# Side-chain choices for a nanobody against excinuclease ABC subunit C

A binder at this site on excinuclease ABC subunit C from Sphingomonadales had to meet two kinds of chemistry at once. Exposed tryptophan, valine and leucine side chains formed an oily patch, while a neighboring loop carried both positive and negative charge. The problem was to cover the patch without cutting those charges off from water and leaving them unpaired.

Target sequence, possibly a single domain: MRGGWTYIMTNKPRGVLYVGVTSSLHARVDQHRRGVGSDFCRQYNLRRLVLVERHDHITEAIAREKAIKAWKREWKIRLIEEANPEWRDLFDLTV

Starting nanobody: DVQLQASGGGSVQAGGSLRLSCVASQNISTFLYIGWYRQVPGSQRERVALILTGVIFYAGSVEGRFTISRDNAKNSIYLQMNNLKPEDSAVYYCRAGRSTDYWGQGTQVTVSS

Structure prediction before any mutation:
């Protein structure tokens, strides 16, 4: 049984937001940071990991990712700021 | 500014248990993360356990044996270590912060076979 991660990338506090899902958080976020992940992250230079959520099953992470994608931008920002009010890049902490 | 005081280390035989404590000089309820790291001389410090934005991470080598927890009222961070093995011997450091990262001074754990 494999777990999954729902996460959010940005370029700056309250900047452009990318909602993603993966089974391998560090590897996938590293790809985004190197510009070889999604075209969207590369285009807007989204290198900062600002939200992480862990789910016991990848299907739960996918459902969560779809839900967050559909939210208003203000709701996504509130989710981030509740956990990470200073929009700190979390990448190095996850290794 | 923030001082972290680690304690609870010691010597135990393999299979034993220890509980590490780390007391912060300031309120920990607003910290972005709290965690425990360990270091064997000559090696890099490695993450053992971390609470980050409500998500708990464990190193694979300790999963199922170690439990990280916090008590905000006591400004304290804990690591319960069960079924200890000789390879768990190291200096254990608590780490915490929000924008700035703070380290405790470390506490030695020695597990003999």
């Amino acid at each position: 049984m494999r777990g999954g991660w729902t996460y959010i990338m940005t370029n700056k506090p309250r900047g452009v937001l990318y909602v993603g899902v993966t089974s391998s958080l560090h590897a996938r976020v590293d790809q985004h940071r190197r510009g070889v992940g999604s075209d969207f992250c590369r285009q807007y230079n989204l290198r900062r990991l600002v939200l992480v959520e862990r789910h016991d099953h990848i299907t739960e992470a996918i459902a969560r990712e779809k839900a967050i994608k559909a939210w208003k931008r203000e709701w996504k920002i509130r989710l981030i700021e509740e956990a990470n009010p200073e929009w700190r890049d979390l990448f190095d902490l996850t290794v | 500014d923030v001082q972290l005081q680690a304690s609870g280390g010691g010597s135990v035989q393999a299979g034993g248990s220890l509980r590490l404590s780390c007391v912060a000089s300031q309120n920990i309820s607003t910290f972005l993360y709290i965690g425990w790291y360990r270091q064997v001389p000559g090696s890099q410090r490695e993450r053992v356990a971390l609470i980050l934005t409500g998500v708990i991470f464990y190193a694979g080598s300790v999963e199922g044996r170690f439990t990280i927890s916090r008590d905000n009222a006591k400004n304290s961070i804990y690591l319960q270590m069960n079924n200890l093995k000789p390879e768990d011997s190291a200096v254990y450091y608590c780490r915490a912060g929000r924008s700035t990262d703070y380290w405790g001074q470390g506490t030695q754990v020695t597990v003999s076979s």

All structures and outcomes here were computed from predictions of the interface, and none was measured. Residues are numbered sequentially along each chain, without an antibody scheme, and the mutants are headed by their new binder residues.

At the start, the binder's CDR2 lay across target Trp5, Val52, Ala83, Leu90 and Leu93. Its CDR3 faced the target loop bearing Glu86 and Arg88, and CDR1 touched both regions.

## Leu53, Ala55 and Met57

Leucine in place of Thr53, alanine in place of Val55 and methionine in place of Phe57 made the nanobody more likely to bind, by the model.

Binder Thr53 had touched only target Ala83, whereas the longer, nonpolar leucine also reached Leu51 and Val52 on a target strand. Ala55 kept target Trp5 but let go of Val52, which binder Leu52 now touched, and Met57 preserved the contacts with target Trp5 and Thr94. Better coverage of the oily strand was a plausible cause, though no substitution was isolated. All three were carried into the running best.

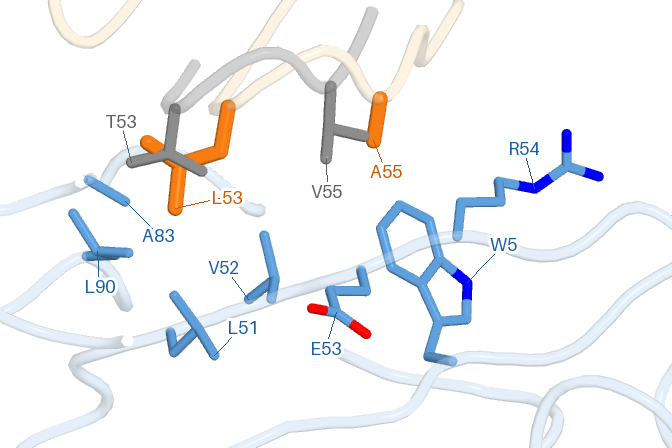
Leucine in place of Thr53 and alanine in place of Val55, with old side chains gray, new ones orange, and target residues including Trp5, Leu51, Val52 and Ala83 blue. Each close-up shows one of several predicted models, with close polar atoms joined by dashes; only those that persist from model to model count as bonds in the text.

## Trp53, Val57 and Gly95

With tryptophan in place of Leu53, valine in place of Met57 and glycine in place of Arg95, predicted binding became far less likely.

The mutant could not be placed reliably. Tryptophan may have been too bulky for leucine's spot beside target Val52 and Ala83, and valine had less reach toward target Trp5. Glycine removed a positive charge near target Arg88, but any relief did not rescue the combination.

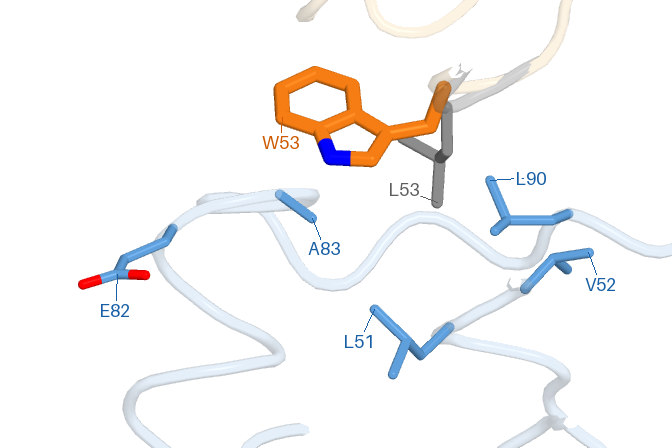
Tryptophan in place of Leu53, near target Leu51, Val52 and Ala83.

## Ile52, Ile55 and Met95

A mutant with isoleucine in place of both Leu52 and Ala55, and methionine in place of Arg95, was less likely to bind in the model.

The binder sat differently. Its Leu52 had rested against target Val52, Leu90 and Leu93, but Ile52 only grazed Trp5, Val52 and Arg54. Position 55 moved from target Trp5 to Ala83, and Met95 brushed target Arg54. Isoleucine branches closer to the backbone than leucine, which may have spoiled the fit.

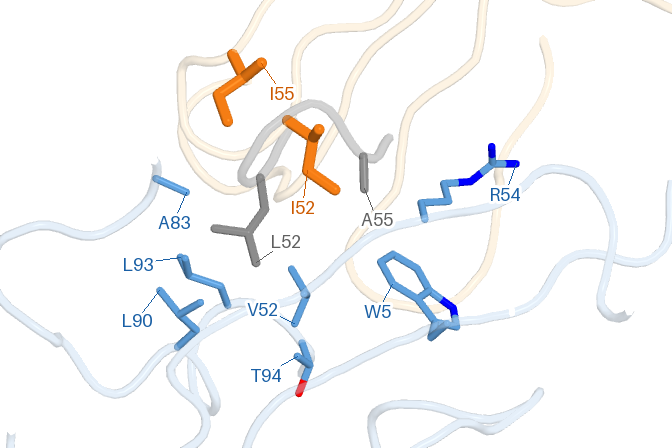
Isoleucine in place of Leu52 and Ala55, with target Trp5, Val52, Arg54 and Leu93.

## Glu56, Tyr98 and Tyr101

Glutamate in place of Ile56, with tyrosine in place of both Arg98 and Asp101, left the design far less likely to bind, by the model.

No dependable complex emerged. Binder Asp101 had formed a salt bridge with target Arg88, which neutral tyrosine could not reproduce. Arg98 had touched target Pro85 and made a backbone hydrogen bond to Arg88. Ile56 had no consistent contact, so its part was unclear.

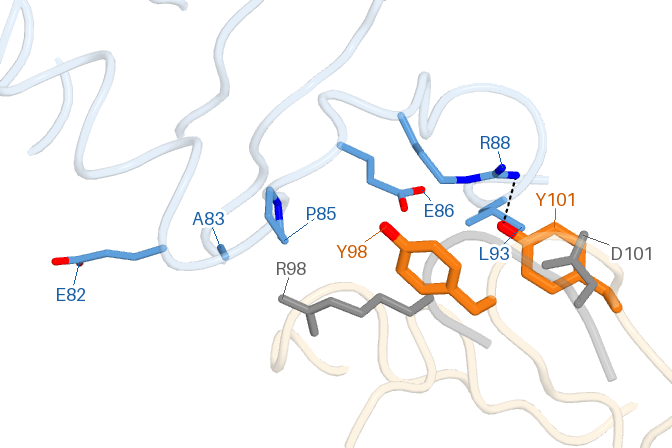
Tyrosine in place of Arg98 and Asp101, beside target Pro85, Glu86 and Arg88.

## Thr52, Phe53 and Thr55

Threonine in place of Leu52, phenylalanine in place of Leu53 and threonine in place of Ala55 made modelled binding far less likely.

Small, polar Thr52 scarcely reached target Leu93. Phe53 took over the target residues that Leu52 had covered, leaving Leu51 and Ala83, and Thr55 met target Arg54 instead of Trp5. Binder Leu32 lost its contacts too. A new hydrogen bond from Tyr33 to target Arg88 and a salt bridge from Arg95 to target Asp92 apparently could not repay the lost packing.

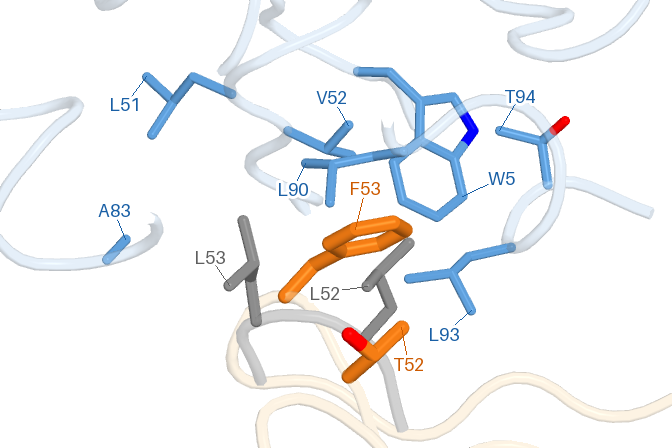
Phenylalanine in place of Leu53 and threonine in place of Leu52, near target Val52, Leu90 and Leu93.

## Ile32 and Ala99

With isoleucine in place of Leu32 and alanine in place of Ser99, the model judged the nanobody more likely to bind.

Binder Leu32 had touched target Asn84, Arg88 and Leu90, while Ile32 kept only Arg88. Ala99, like serine, lightly brushed the target loop. The visible gain lay next door, where binder Arg98 now rested against target Glu86 and formed a salt bridge, as it had in the starting design. The substitutions may have helped CDR3 settle into that pairing. Both joined the running best.

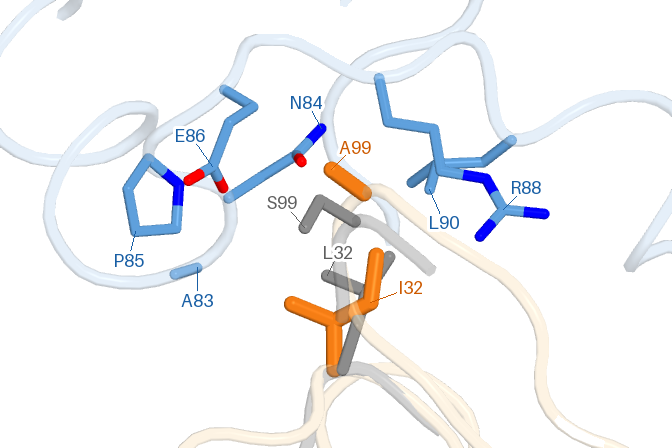
Isoleucine in place of Leu32 and alanine in place of Ser99, with target Asn84, Glu86 and Arg88.

## Leu33 and Pro52

Leucine in place of Tyr33 and proline in place of Leu52 gave a mutant computed to be far less likely to bind.

Its position on the target was uncertain. Both original side chains had lain against target Leu93. Proline has little reach and restricts the backbone, so it may have distorted CDR2 just as CDR1 lost an aromatic ring.

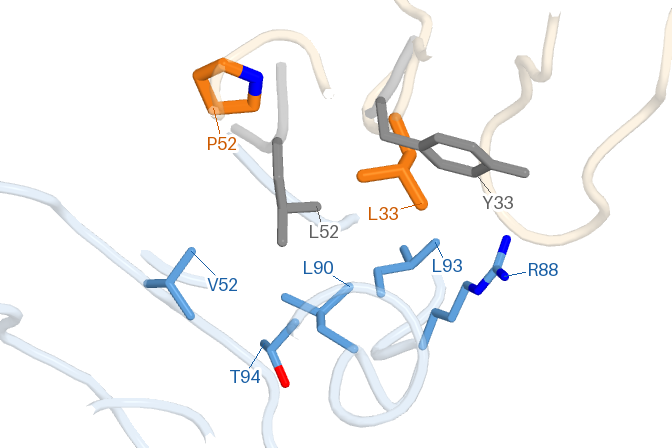
Proline in place of Leu52 and leucine in place of Tyr33, laid onto the earlier pose near target Val52, Arg88 and Leu93.

## Gly33, Met52 and Lys98

Given glycine in place of Tyr33, methionine in place of Leu52 and lysine in place of Arg98, the design was far less likely to bind, by the model.

There was no trustworthy pose to inspect. Glycine removed a side chain covering target Leu93, and methionine put a more flexible one on the same patch. Lysine kept the charge facing target Glu86 but lacked arginine's flat, forked hydrogen-bonding group.

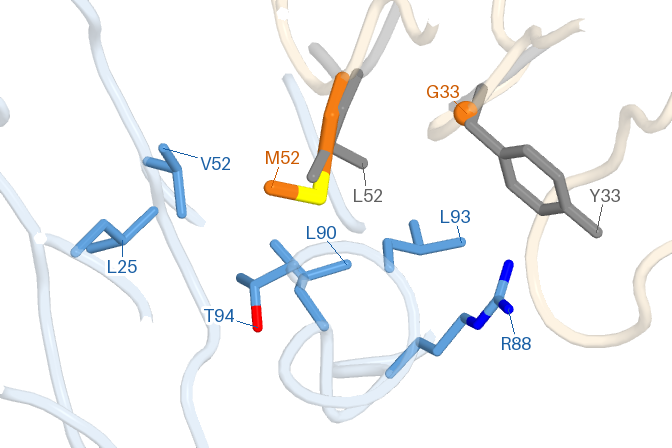
Methionine in place of Leu52 and glycine in place of Tyr33, with target Val52, Arg88 and Leu93.

## Phe32 and Gln95

Phenylalanine in place of Ile32 and glutamine in place of Arg95 made binding far less likely in the prediction.

The model found no convincing arrangement. The ring may have crowded target Arg88, where isoleucine had fitted. Removing the binder's like charge near that arginine again failed to yield a better design.

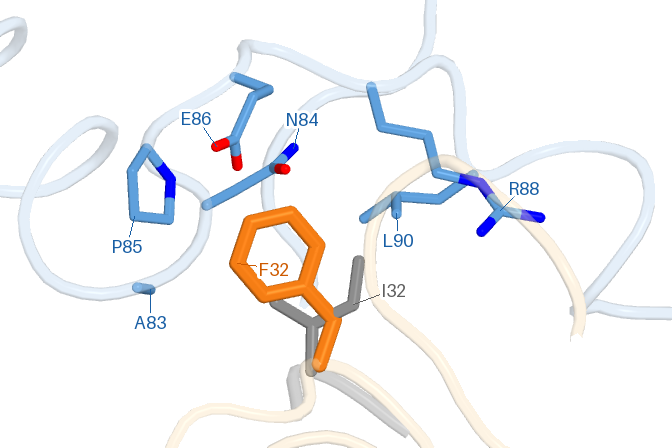
Phenylalanine in place of Ile32, overlaid on the earlier pose beside target Asn84, Arg88 and Leu90.

## Arg32 and Ile53

With arginine in place of Ile32 and isoleucine in place of Leu53, the mutant was predicted to be far less likely to bind.

Its contacts could not be established. Arg32 would have brought positive charge toward target Arg88. Binder Leu53 by now spanned target Leu51, Val52, Ala83 and Leu90, a fit that its differently branched isomer might not have matched.

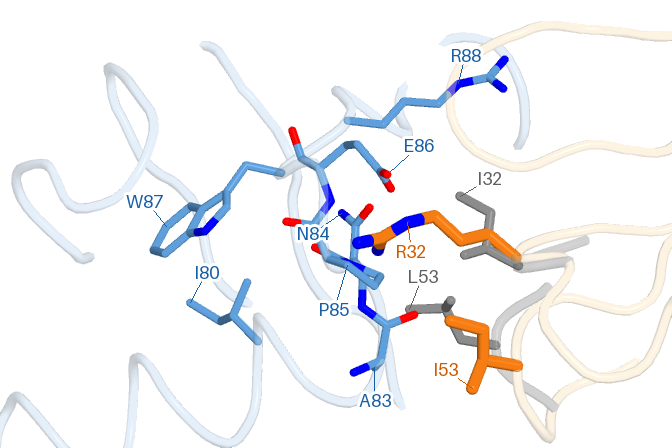
Isoleucine in place of Leu53 and arginine in place of Ile32, laid onto the earlier pose with target Ala83, Glu86 and Arg88.

## Val50, Pro52 and Ile100

Valine in place of Leu50, proline in place of Leu52 and isoleucine in place of Thr100 left the nanobody far less likely to bind, according to the model.

No clear binding mode remained. Both leucines had covered target Leu93, so shortening them together probably exposed it. Thr100 had only skimmed target Arg88.

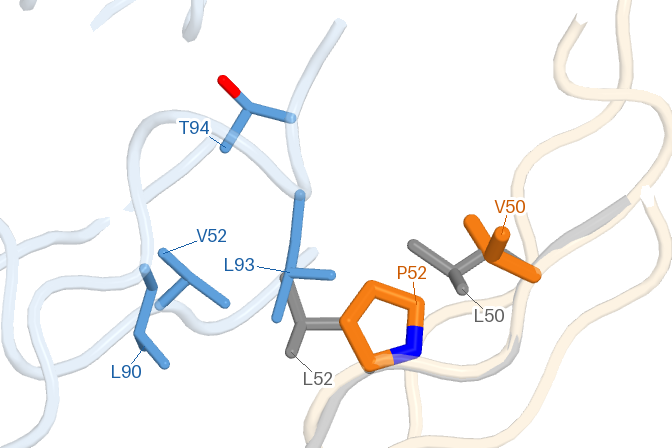
Proline in place of Leu52 and valine in place of Leu50, superimposed on the earlier pose near target Val52 and Leu93.

## Phe33, Val52 and Lys95

The mutant carrying phenylalanine in place of Tyr33, valine in place of Leu52 and lysine in place of Arg95 was far less likely to bind, by the model.

Each substitution was conservative, yet the pose became unreliable. Valine shortened the binder's reach toward target Val52 and Leu93, lysine reshaped the charge beside target Arg88, and phenylalanine removed a hydroxyl. This result alone could not separate their effects.

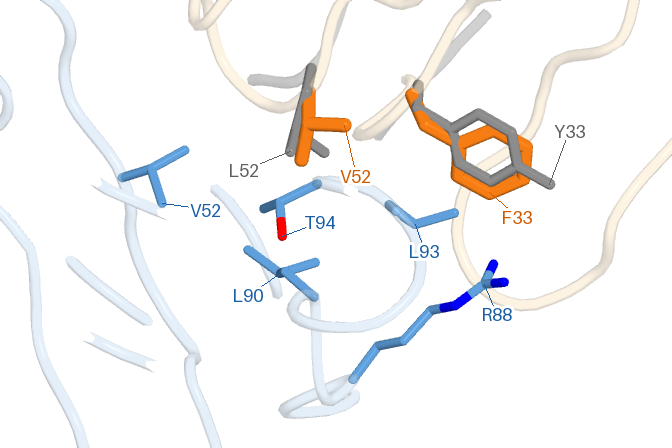
Valine in place of Leu52 and phenylalanine in place of Tyr33, near target Val52, Arg88 and Leu93.

## Thr29, Phe33 and Met34

Threonine in place of Ser29, phenylalanine in place of Tyr33 and methionine in place of Ile34 made predicted binding more likely.

Phe33 kept target Leu93 and added Arg88, whose flat charged group and aliphatic stem can both suit an aromatic ring. Binder positions 29 and 34 had no persistent target contact before or after, though indirect effects were possible. All three entered the running best. Phe33 was evidently tolerated, pointing to binder Val52 or Lys95 as the previous mutant's problem.

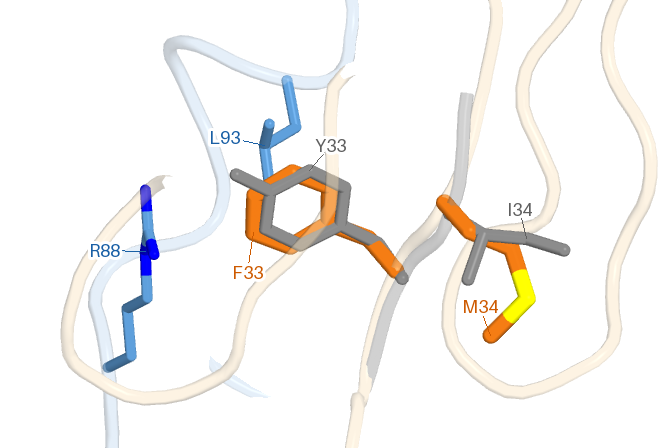
Phenylalanine in place of Tyr33 and methionine in place of Ile34, with target Arg88 and Leu93.

## His55 and Glu100

With histidine in place of Ala55 and glutamate in place of Thr100, the design was about as likely to bind as the running best, by the model.

His55 kept target Trp5, reached target Glu53 and Arg54, and hydrogen-bonded to the latter's backbone. Glu100, despite its complementary charge, only grazed target Arg88, as threonine had. The cost of stripping water from polar groups may have offset the new contacts. Neither substitution was kept.

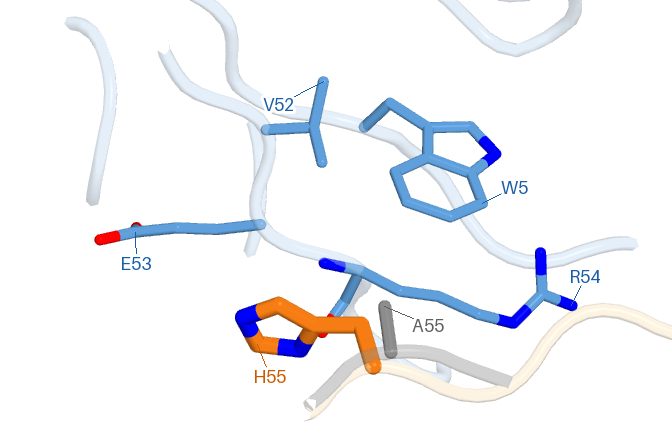
Histidine in place of Ala55, beside target Trp5, Glu53 and Arg54.

## Asp52, Ile53 and Ser98

Aspartate in place of Leu52, isoleucine in place of Leu53 and serine in place of Arg98 made computed binding far less likely.

The complex was poorly defined. Aspartate would have set a charge against nonpolar target Val52 and Leu93, while serine could not maintain the salt bridge to target Glu86. Either could have masked the effect of Ile53.

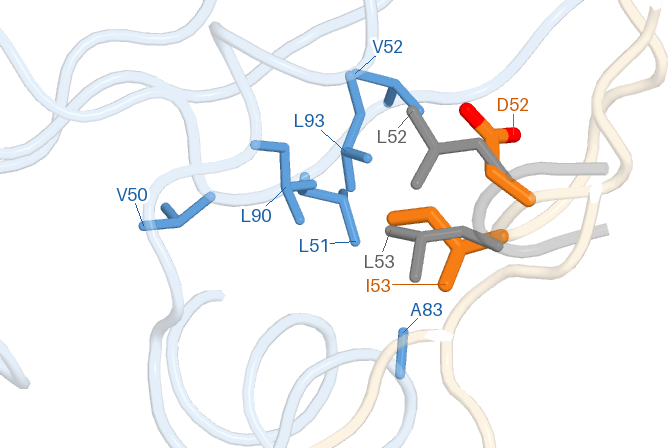
Isoleucine in place of Leu53 and aspartate in place of Leu52, laid onto the earlier pose near target Leu51, Val52 and Leu93.

## Pro33 and Tyr53

Proline in place of Phe33 and tyrosine in place of Leu53 produced a mutant that the model found far less likely to bind.

No credible pose was obtained. Proline removed the aromatic surface against target Arg88 and Leu93. Tyrosine brought bulk and a hydroxyl to a nonpolar spot, and may have fitted poorly, like the other rings tried at binder position 53.

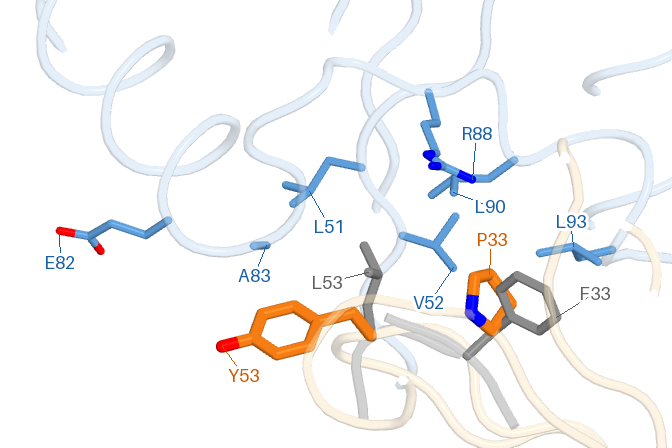
Tyrosine in place of Leu53 and proline in place of Phe33, with target Val52, Ala83, Arg88 and Leu93.

## Val32, Thr95 and Leu99

With valine in place of Ile32, threonine in place of Arg95 and leucine in place of Ala99, binding was far less likely in the model.

Val32 lost target Arg88 and only brushed Ala83 and Leu90. Binder Arg95 had by now acquired a salt bridge with target Asp92, whereas threonine made no lasting contact. Ala99 had come to rest against target Glu86, but leucine merely skimmed Arg88. The hold on the charged region seemed to have loosened throughout.

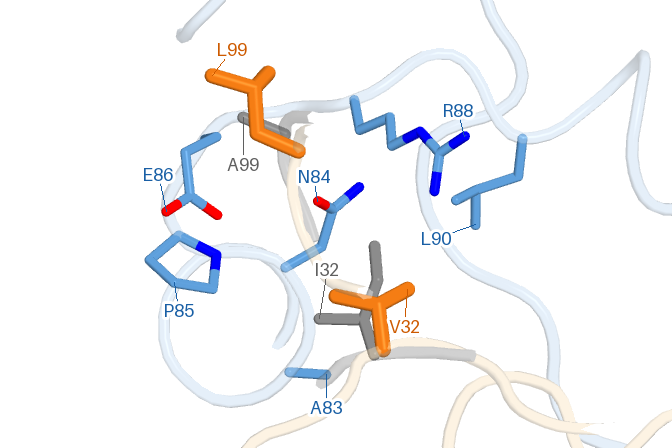
Valine in place of Ile32 and leucine in place of Ala99, near target Ala83, Glu86, Arg88 and Leu90.

## Tyr95, Asp98 and Tyr101

Tyrosine in place of Arg95, aspartate in place of Arg98 and tyrosine in place of Asp101 left the mutant far less likely to bind, as modelled.

It could not be positioned with confidence. The replaced residues had formed salt bridges with target Asp92, Glu86 and Arg88, respectively. None of the replacements could do the same, and Asp98 may have repelled target Glu86.

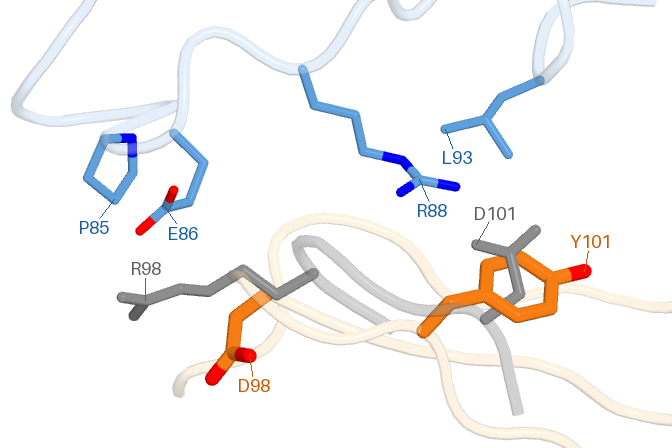
Aspartate in place of Arg98 and tyrosine in place of Asp101, beside target Glu86 and Arg88.

## Tyr50, Leu56 and Leu101

Tyrosine in place of Leu50, with leucine in place of both Ile56 and Asp101, made the design far less likely to bind, by the model.

Tyr50 traded firm packing on target Leu93 for glancing contacts with Leu93, Thr94 and Val95. Leu101 reached target Leu93 but gave up the salt bridge to Arg88, and binder Phe33 and Arg95 also parted from that arginine. Binder Arg47 shifted its hydrogen bond from the backbone of target Val95 to that of Leu93, while position 56 stayed peripheral. The new nonpolar contact apparently could not cover these losses.

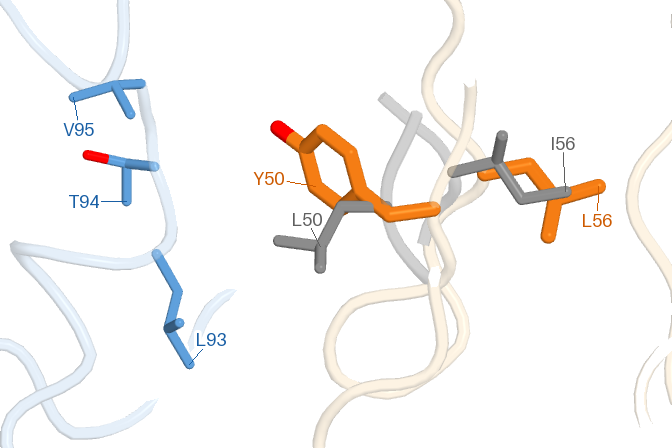
Tyrosine in place of Leu50 and leucine in place of Ile56, near target Leu93, Thr94 and Val95.

## The resulting design

The overall best carried Thr29, Ile32, Phe33, Met34, Leu53, Ala55, Met57 and Ala99. By the model, it was far more likely to bind than the starting nanobody, and its interface was confidently predicted.

Final sequence: DVQLQASGGGSVQAGGSLRLSCVASQNITTFIFMGWYRQVPGSQRERVALILLGAIMYAGSVEGRFTISRDNAKNSIYLQMNNLKPEDSAVYYCRAGRATDYWGQGTQVTVSS

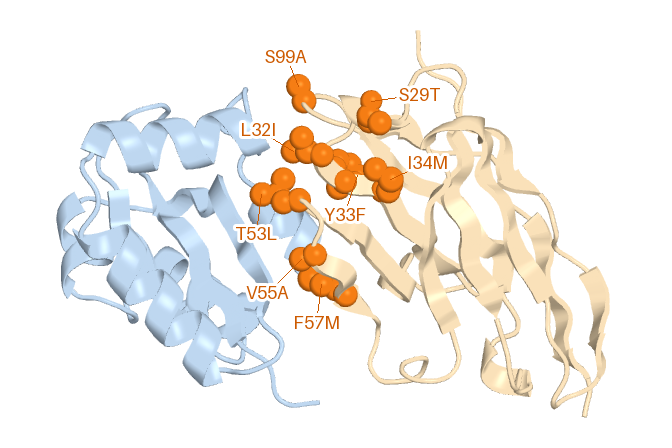
The whole final complex, with the target pale blue, the binder pale orange and side chains that differ from the start as orange spheres.

## What this target wants from a binder

The predictions favored leucines at binder positions 50, 52 and 53, covering target Leu51, Val52, Ala83, Leu90 and Leu93. Binder Ala55 and Met57 sufficed at target Trp5, and framework Arg47 hydrogen-bonded to the backbone of target Val95.

Around the charged loop, they favored packing combined with charge pairing. Binder Ile32 and Phe33 lay against target Arg88, and small Ala99 against target Glu86. Binder Asp101, Arg98 and Arg95 paired with target Arg88, Glu86 and Asp92, respectively. Although Arg95 sat near a like charge, every mutant that replaced it fared worse.

The predictions disfavored mutants with any tested replacement of binder Leu52, aromatic rings or isoleucine at 53, proline at 33 or 52, or a missing CDR3 salt bridge. Because substitutions always came in groups, these warnings are inferences about the individual positions. Overall, the model preferred closely fitting aliphatic side chains on the oily patch and an opposite charge for each of target Glu86, Arg88 and Asp92.